Researcher: The target is an SCP domain-containing protein from a flowering plant (Mesangiospermae): MACVLVLAAAGVGRAQYSPQDYLDAHNEARAQVGVGSMEWDDTDRDCQLVHSEGEYGENLCKGPQGTAADAVELWVSENQYYDYNSNSCEEGRECGHYTQVVWRNSVKLGCARVTCNTGDVLITCNYSPPGNYGDERPY

The starting binder is this nanobody: QLQLVESGGGLVQAGGSMRLSCAASRNIGDYSMGWHRQAPGKQRELVAKIIGRYTRYADSVKGRFTISRDNTKNTVYLQMNSLKVEDTAVYYCAAKNLFTEDTYWGQGTQVTVSS

Predicted starting complex, target first:
């Protein structure tokens, strides 16, 4: 079963899939914790970001509608499990997607989106420099 | 199946305050929770959204409205201050599962702001 472009849904909801939509969602979340904005990587880094040998951070998600905002909201939702004071994540949870979104020293962002035939969308974003380094706090 | 029940609506004078509550039938940690409103003759619009501790607001309500959540009570709140006649609408609680994107709505509560 091949992935099919979701043209009707994209046109109706003004669902946003552009570089700016990914940037706006990231930068809104970063602003809420006092972190500077990221910039889009103007080179076609999406493919290169994917095969970097640890040179980039990476967030990945899959969902039925898969807008830029949906992906970032899923990643940012981990903030409810993250404790800043101890720089730790609630046992049994993951917080690394959120901490990467708000990672102060990550300044470049590149993302790619693929629509599958099932209607599911795969989204990956890559971050440079990578976040989640050592025991550092994201901000 | 997530059930959402709004409360706290009613009549209020312009400049006043009101707090809406939305009780969910189960844990809301995996949901984007929000308030939407629909004024007569207008389309339903997002008022405020909360995902974990991250919040978003419509420009028309920024600085006047505050969304919050208490996961231990499975409840979301909308504190509405400095109310204007233009805020008159039916207010709906909404929940969107962050993983499946299934969306659930409450039945709505009327807020009427009189001048």
């Amino acid at each position: 079963m091949a992935c099919v472009l979701v043209l009707a849904a994209a046109g109706v909801g003004r669902a946003q899939y552009s570089p700016q939509d990914y940037l706006d969602a990231h930068n809104e979340a970063r602003a809420q914790v006092g972190v500077g904005s990221m910039e889009w990587d103007d080179t076609d880094r999406d493919c290169q970001l994917v095969h970097s040998e640890g040179e980039y951070g990476e967030n990945l998600c899959k969902g039925p509608q898969g807008t830029a905002a949906d992906a970032v909201e899923l990643w940012v939702s981990e903030n409810q499990y993250y404790d800043y004071n101890s720089n730790s994540c609630e046992e049994g949870r993951e917080c690394g997607h959120y901490t990467q979104v708000v990672w102060r020293n990550s300044v470049k962002l590149g993302c790619a989106r693929v629509t599958c035939n099932t209607g599911d969308v795969l989204i990956t974003c890559n971050y440079s420099p990578p976040g989640n380094y050592g025991d550092e706090r994201p901000y | 199946q997530l059930q959402l029940v709004e409360s706290g609506g009613g009549l209020v004078q312009a400049g006043g305050s009101m707090r809406l509550s939305c009780a969910a039938s189960r844990n809301i940690g995996d949901y984007s929770m929000g308030w939407h409103r629909q004024a007569p003759g207008k389309q339903r619009e997002l008022v405020a959204k909360i995902i974990g501790r991250y919040t978003r607001y419509a420009d028309s309500v920024k600085g006047r409205f505050t969304i919050s959540r208490d996961n231990t009570k499975n409840t979301v709140y909308l504190q509405m201050n400095s109310l204007k006649v233009e805020d008159t609408a039916v207010y709906y609680c909404a929940a969107k599962n962050l993983f499946t994107e299934d969306t659930y709505w409450g039945q709505g509560t009327q807020v009427t702001v009189s001048s």

How does it sit on the target?

Modeller: All the structures and binding effects here are predicted; none is measured. Numbering is sequential along each chain, not an antibody scheme. The binder's CDR2 lies across helical target residues from Glu28 to Gln32 and from Glu73 to Asn79. CDR1 reaches the target's Gln80, while CDR3 covers Asp70, Leu74 and the loop around Pro64.

Researcher: How does Y54R look for binding?

Modeller: Poor; predicted binding deteriorates. In CDR2, Tyr54 rests against the target's Glu28, Ala29, Gln32 and Val76, and hydrogen-bonds to Glu28. The arginine variant has no reliable pose, but a charge probably suits this partly nonpolar patch badly.

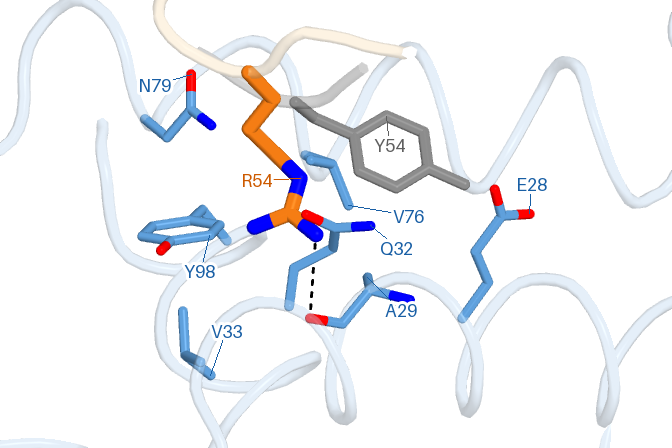
Y54R near target Glu28, Ala29, Gln32 and Val76, with the old side chain gray, the new one orange and target residues blue. These views use one predicted model apiece and draw its polar contacts as dashes; the text counts only contacts that most of the models share.

Researcher: Does R56P weaken the interaction between binder and target?

Modeller: Yes, it is predicted to. Arg56 in CDR2 forms a salt bridge with the target's Glu28. Proline offers that acid no polar partner and may strain the backbone, though the variant cannot be placed with confidence.

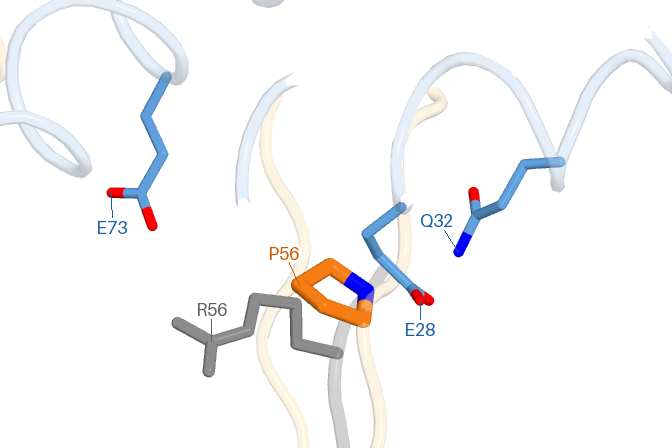
R56P with target Glu28, Gln32 and Glu73.

Researcher: What is the net effect of I51R?

Modeller: A net loss in predicted binding. Ile51 in CDR2 sits against the target's Glu73 and Ser77. Arginine might seem a match for the glutamate, but no dependable pose emerges. Perhaps the space only accommodates a compact side chain.

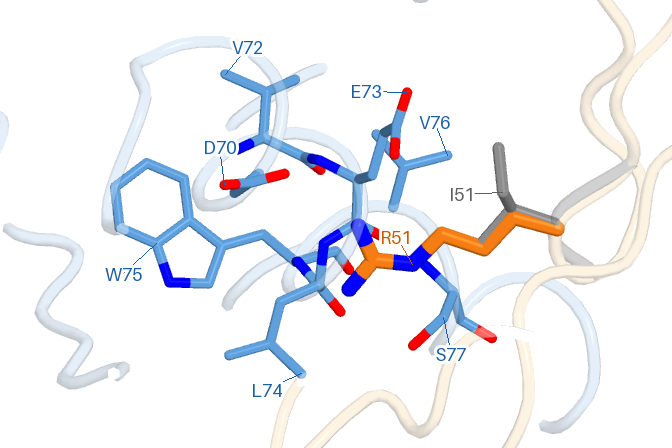
I51R laid onto the earlier design's pose, with target Glu73, Val76 and Ser77.

Researcher: Would the E101L variant be a stronger or a weaker candidate?

Modeller: Stronger, the predictions suggest, and it becomes the current lead. Glu101 in CDR3 touches the target's Pro64 and Gln65 and hydrogen-bonds to the Gln65 backbone, but lies near the similarly charged Asp70. Leucine gives up that bond and packs against Pro64 and Asp70. Relief from charge repulsion plausibly outweighs the loss.

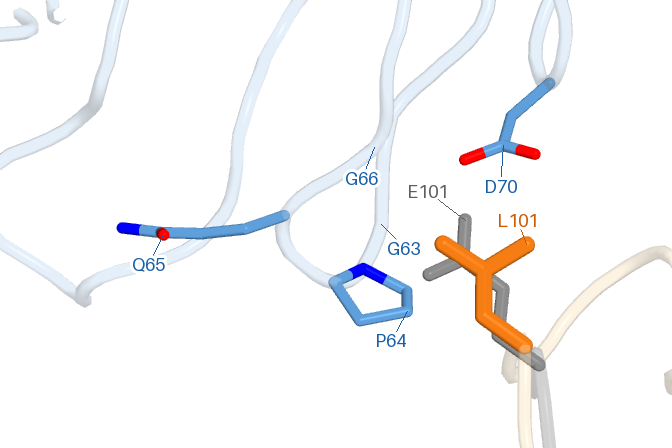
E101L with target Pro64, Gln65 and Asp70.

Researcher: Is binding gained or reduced with G29P?

Modeller: Neither; computed binding is about unchanged, so glycine stays. Gly29 in CDR1 hydrogen-bonds through its backbone to the target's Gln80. Proline preserves that bond and adds no contact.

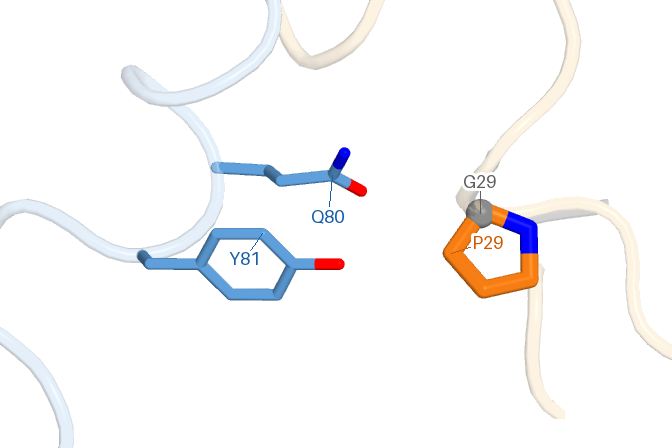
G29P with target Gln80 and Tyr81.

Researcher: After G29N, how well does this binder bind?

Modeller: Probably better than before, by prediction. Asparagine keeps the backbone bond, leans on the target's Gln80 and hydrogen-bonds to Tyr81. Its amide seems to supply a polar contact that neither glycine nor proline can. G29N joins the current lead.

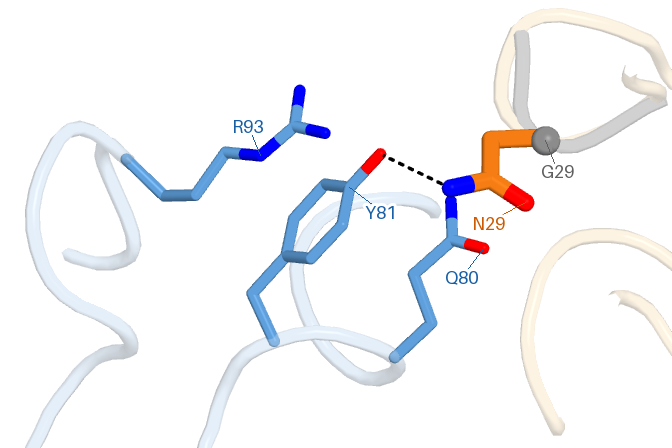
G29N with target Gln80, Tyr81 and Arg93.

Researcher: How does Y54M look for binding?

Modeller: Promising: modelled binding improves, and the replacement is kept. Methionine loses tyrosine's contacts with the target's Glu28 but still fits against Ala29, Gln32 and Val76. Elsewhere, the binder's Arg53 gains packing against target Gln80 while Asn29 loses it, and Arg56 adds a salt bridge to target Glu73. A flexible, uncharged side chain may suit this patch and let its neighbours settle.

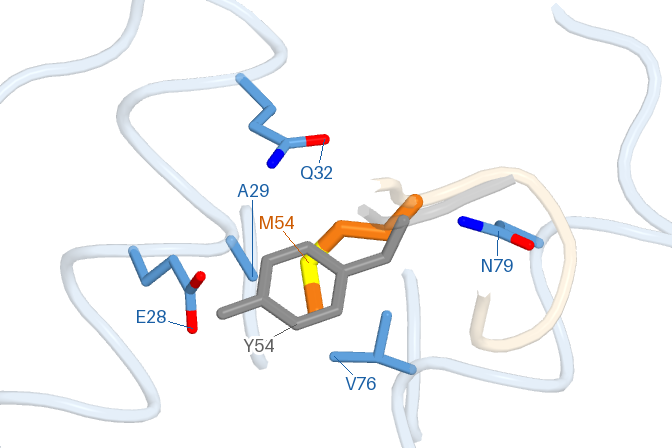
Y54M with target Glu28, Ala29, Gln32 and Val76.

Researcher: Does I51V weaken the interaction?

Modeller: No, the predicted interaction is essentially unaffected. Valine touches the target's Glu73 and Ser77 as isoleucine does, although the binder's Arg56 loses its bridge to Glu73. Either compact hydrophobic residue appears adequate, and Ile51 stays.

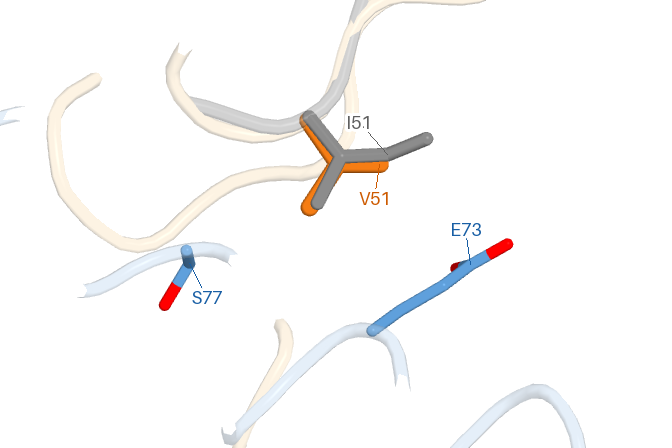
I51V with target Glu73 and Ser77.

Researcher: What is the net effect of altering the current lead with L101W?

Modeller: A large net loss in predicted binding, so leucine remains. Tryptophan still meets the target's Asp70 but trades Pro64 for Gly63, Gln65 and Gly66. The contacts alone don't explain so large a drop; the ring may be too bulky beside this loop.

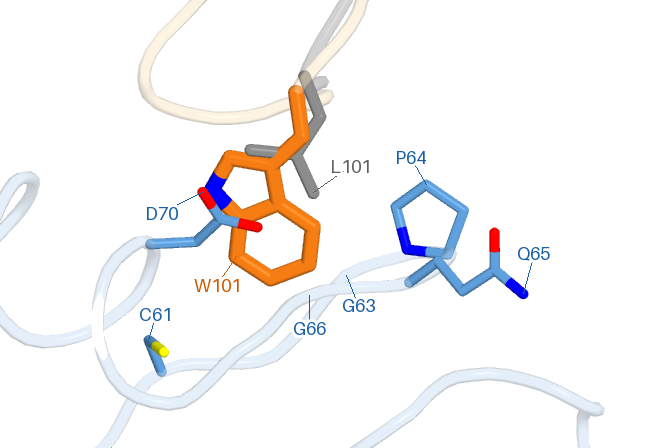
L101W with target Gly63, Pro64, Gln65, Gly66 and Asp70.

Researcher: Would S32N make a stronger or a weaker candidate?

Modeller: Neither; it seems equivalent in the predictions and is not kept. Ser32 in CDR1 only grazes the target's Glu73, whereas asparagine hydrogen-bonds to it. Meanwhile, the binder's Leu98 exchanges contact with Glu73 for target Ser77. The extra bond brings no evident benefit.

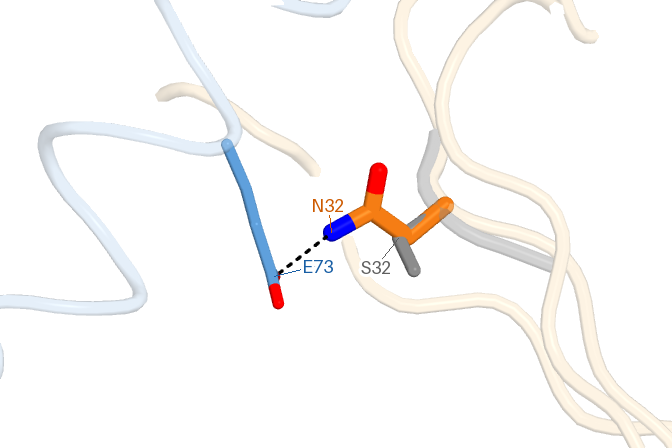
S32N with target Glu73.

Researcher: Is binding gained or reduced with K96R?

Modeller: Neither; it is expected to stay about level. Lysine and arginine at this CDR3 position both form a salt bridge with the target's Asp70, so either positive group seems to serve. Lys96 stays.

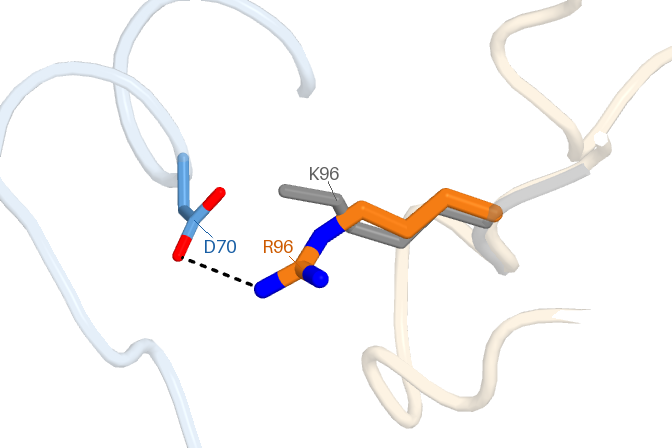
K96R with target Asp70.

Researcher: After R56H, how well does it bind?

Modeller: Probably about as well as before, as modelled. Arg56 bridges to the target's Glu28 and Glu73. Histidine instead hydrogen-bonds to Glu28, while the binder's Lys96 picks up a bridge to Glu73. Both acids keep a partner, which may explain why histidine is tolerated where proline, in the starting design, is not. The current lead keeps arginine.

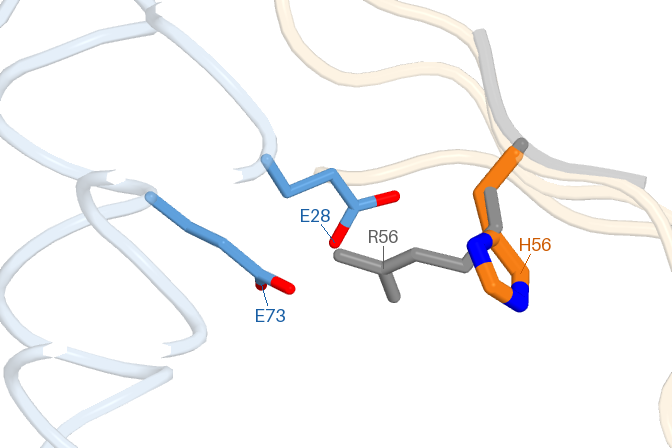
R56H with target Glu28 and Glu73.

Researcher: How does F99L look?

Modeller: Unremarkable, with predicted binding about unchanged. Phe99 in CDR3 lies against the target's Leu74, and leucine does likewise, suggesting that this hydrophobic contact needs no aromatic ring. Phe99 remains.

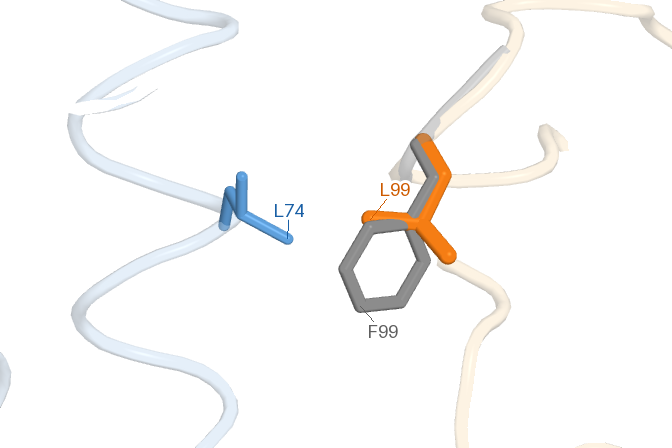
F99L with target Leu74.

Researcher: Does G52N weaken the interaction?

Modeller: Yes, it weakens the predicted interaction greatly, so glycine stays. Gly52 in CDR2 just brushes the target's Ser77, Asn79 and Gln80. This trial yields no trustworthy pose, so the cause is uncertain: there may be no room for a side chain, or the loop may need glycine's backbone freedom.

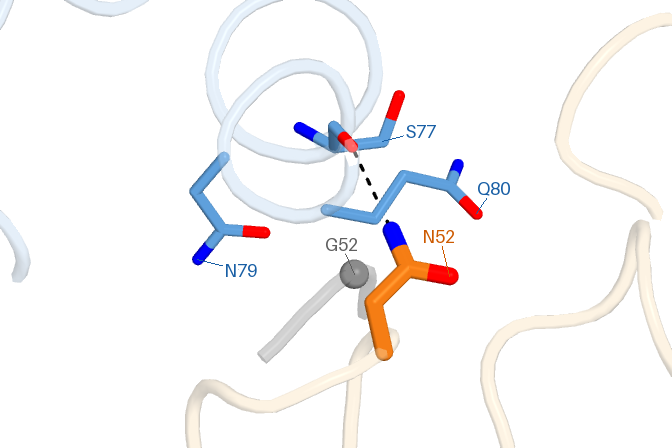
G52N with target Ser77, Asn79 and Gln80.

Researcher: What is the net effect of T55Q?

Modeller: Essentially no net effect on computed binding, and threonine is retained. Both residues at this CDR2 position hydrogen-bond to the target's Gln32 through their backbone, which probably makes the side chain less important.

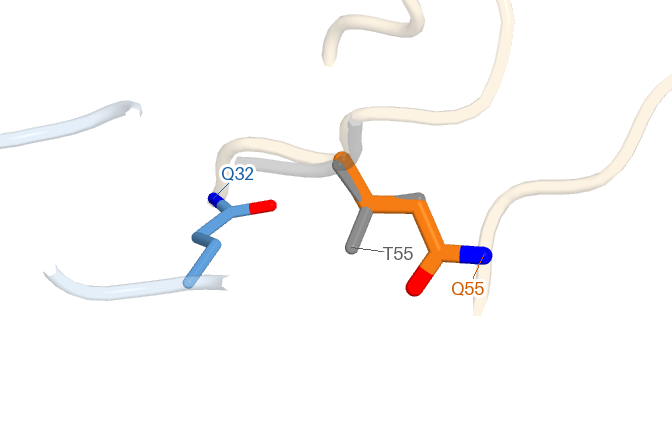
T55Q with target Gln32.

Researcher: Which design ranks best overall?

Modeller: The G29N+Y54M+E101L variant, which is predicted to bind far better than the start, with moderate confidence in its modelled interface. Its sequence is: QLQLVESGGGLVQAGGSMRLSCAASRNINDYSMGWHRQAPGKQRELVAKIIGRMTRYADSVKGRFTISRDNTKNTVYLQMNSLKVEDTAVYYCAAKNLFTLDTYWGQGTQVTVSS

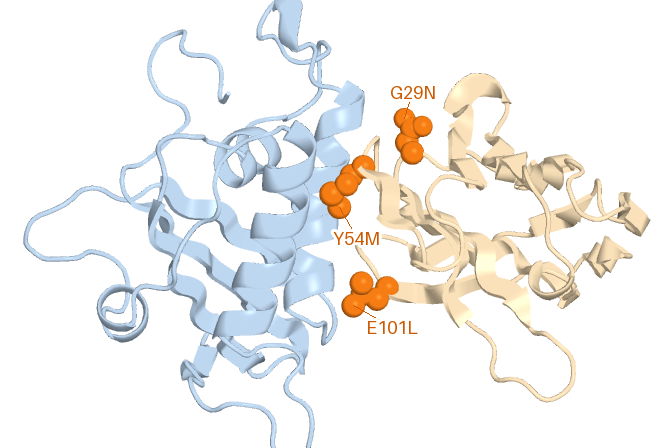
The whole final complex, with the target pale blue, the binder pale orange and the G29N+Y54M+E101L side chains as orange spheres.

Researcher: What does this target want from a binder?

Modeller: The predictions favor positive or polar partners for its acids: binder Lys49 for Glu73, Lys96 or arginine for Asp70, and Arg56 or histidine for Glu28. They favor moderately sized hydrophobic side chains for packing: isoleucine or valine at binder position 51, methionine at 54 and leucine at 101, with Leu98 and either phenylalanine or leucine at 99 covering the target's Leu74. Hydrogen bonds complete the interface, from binder Asn29 to target Gln80 and Tyr81, Arg53 to Asn79 and Tyr82, framework Asn71 to Gln80, and the Thr55 backbone to Gln32.

On the binder, they also favor keeping Gly52 and avoiding arginine at 51 or 54, proline at 56, and glutamate or tryptophan at 101.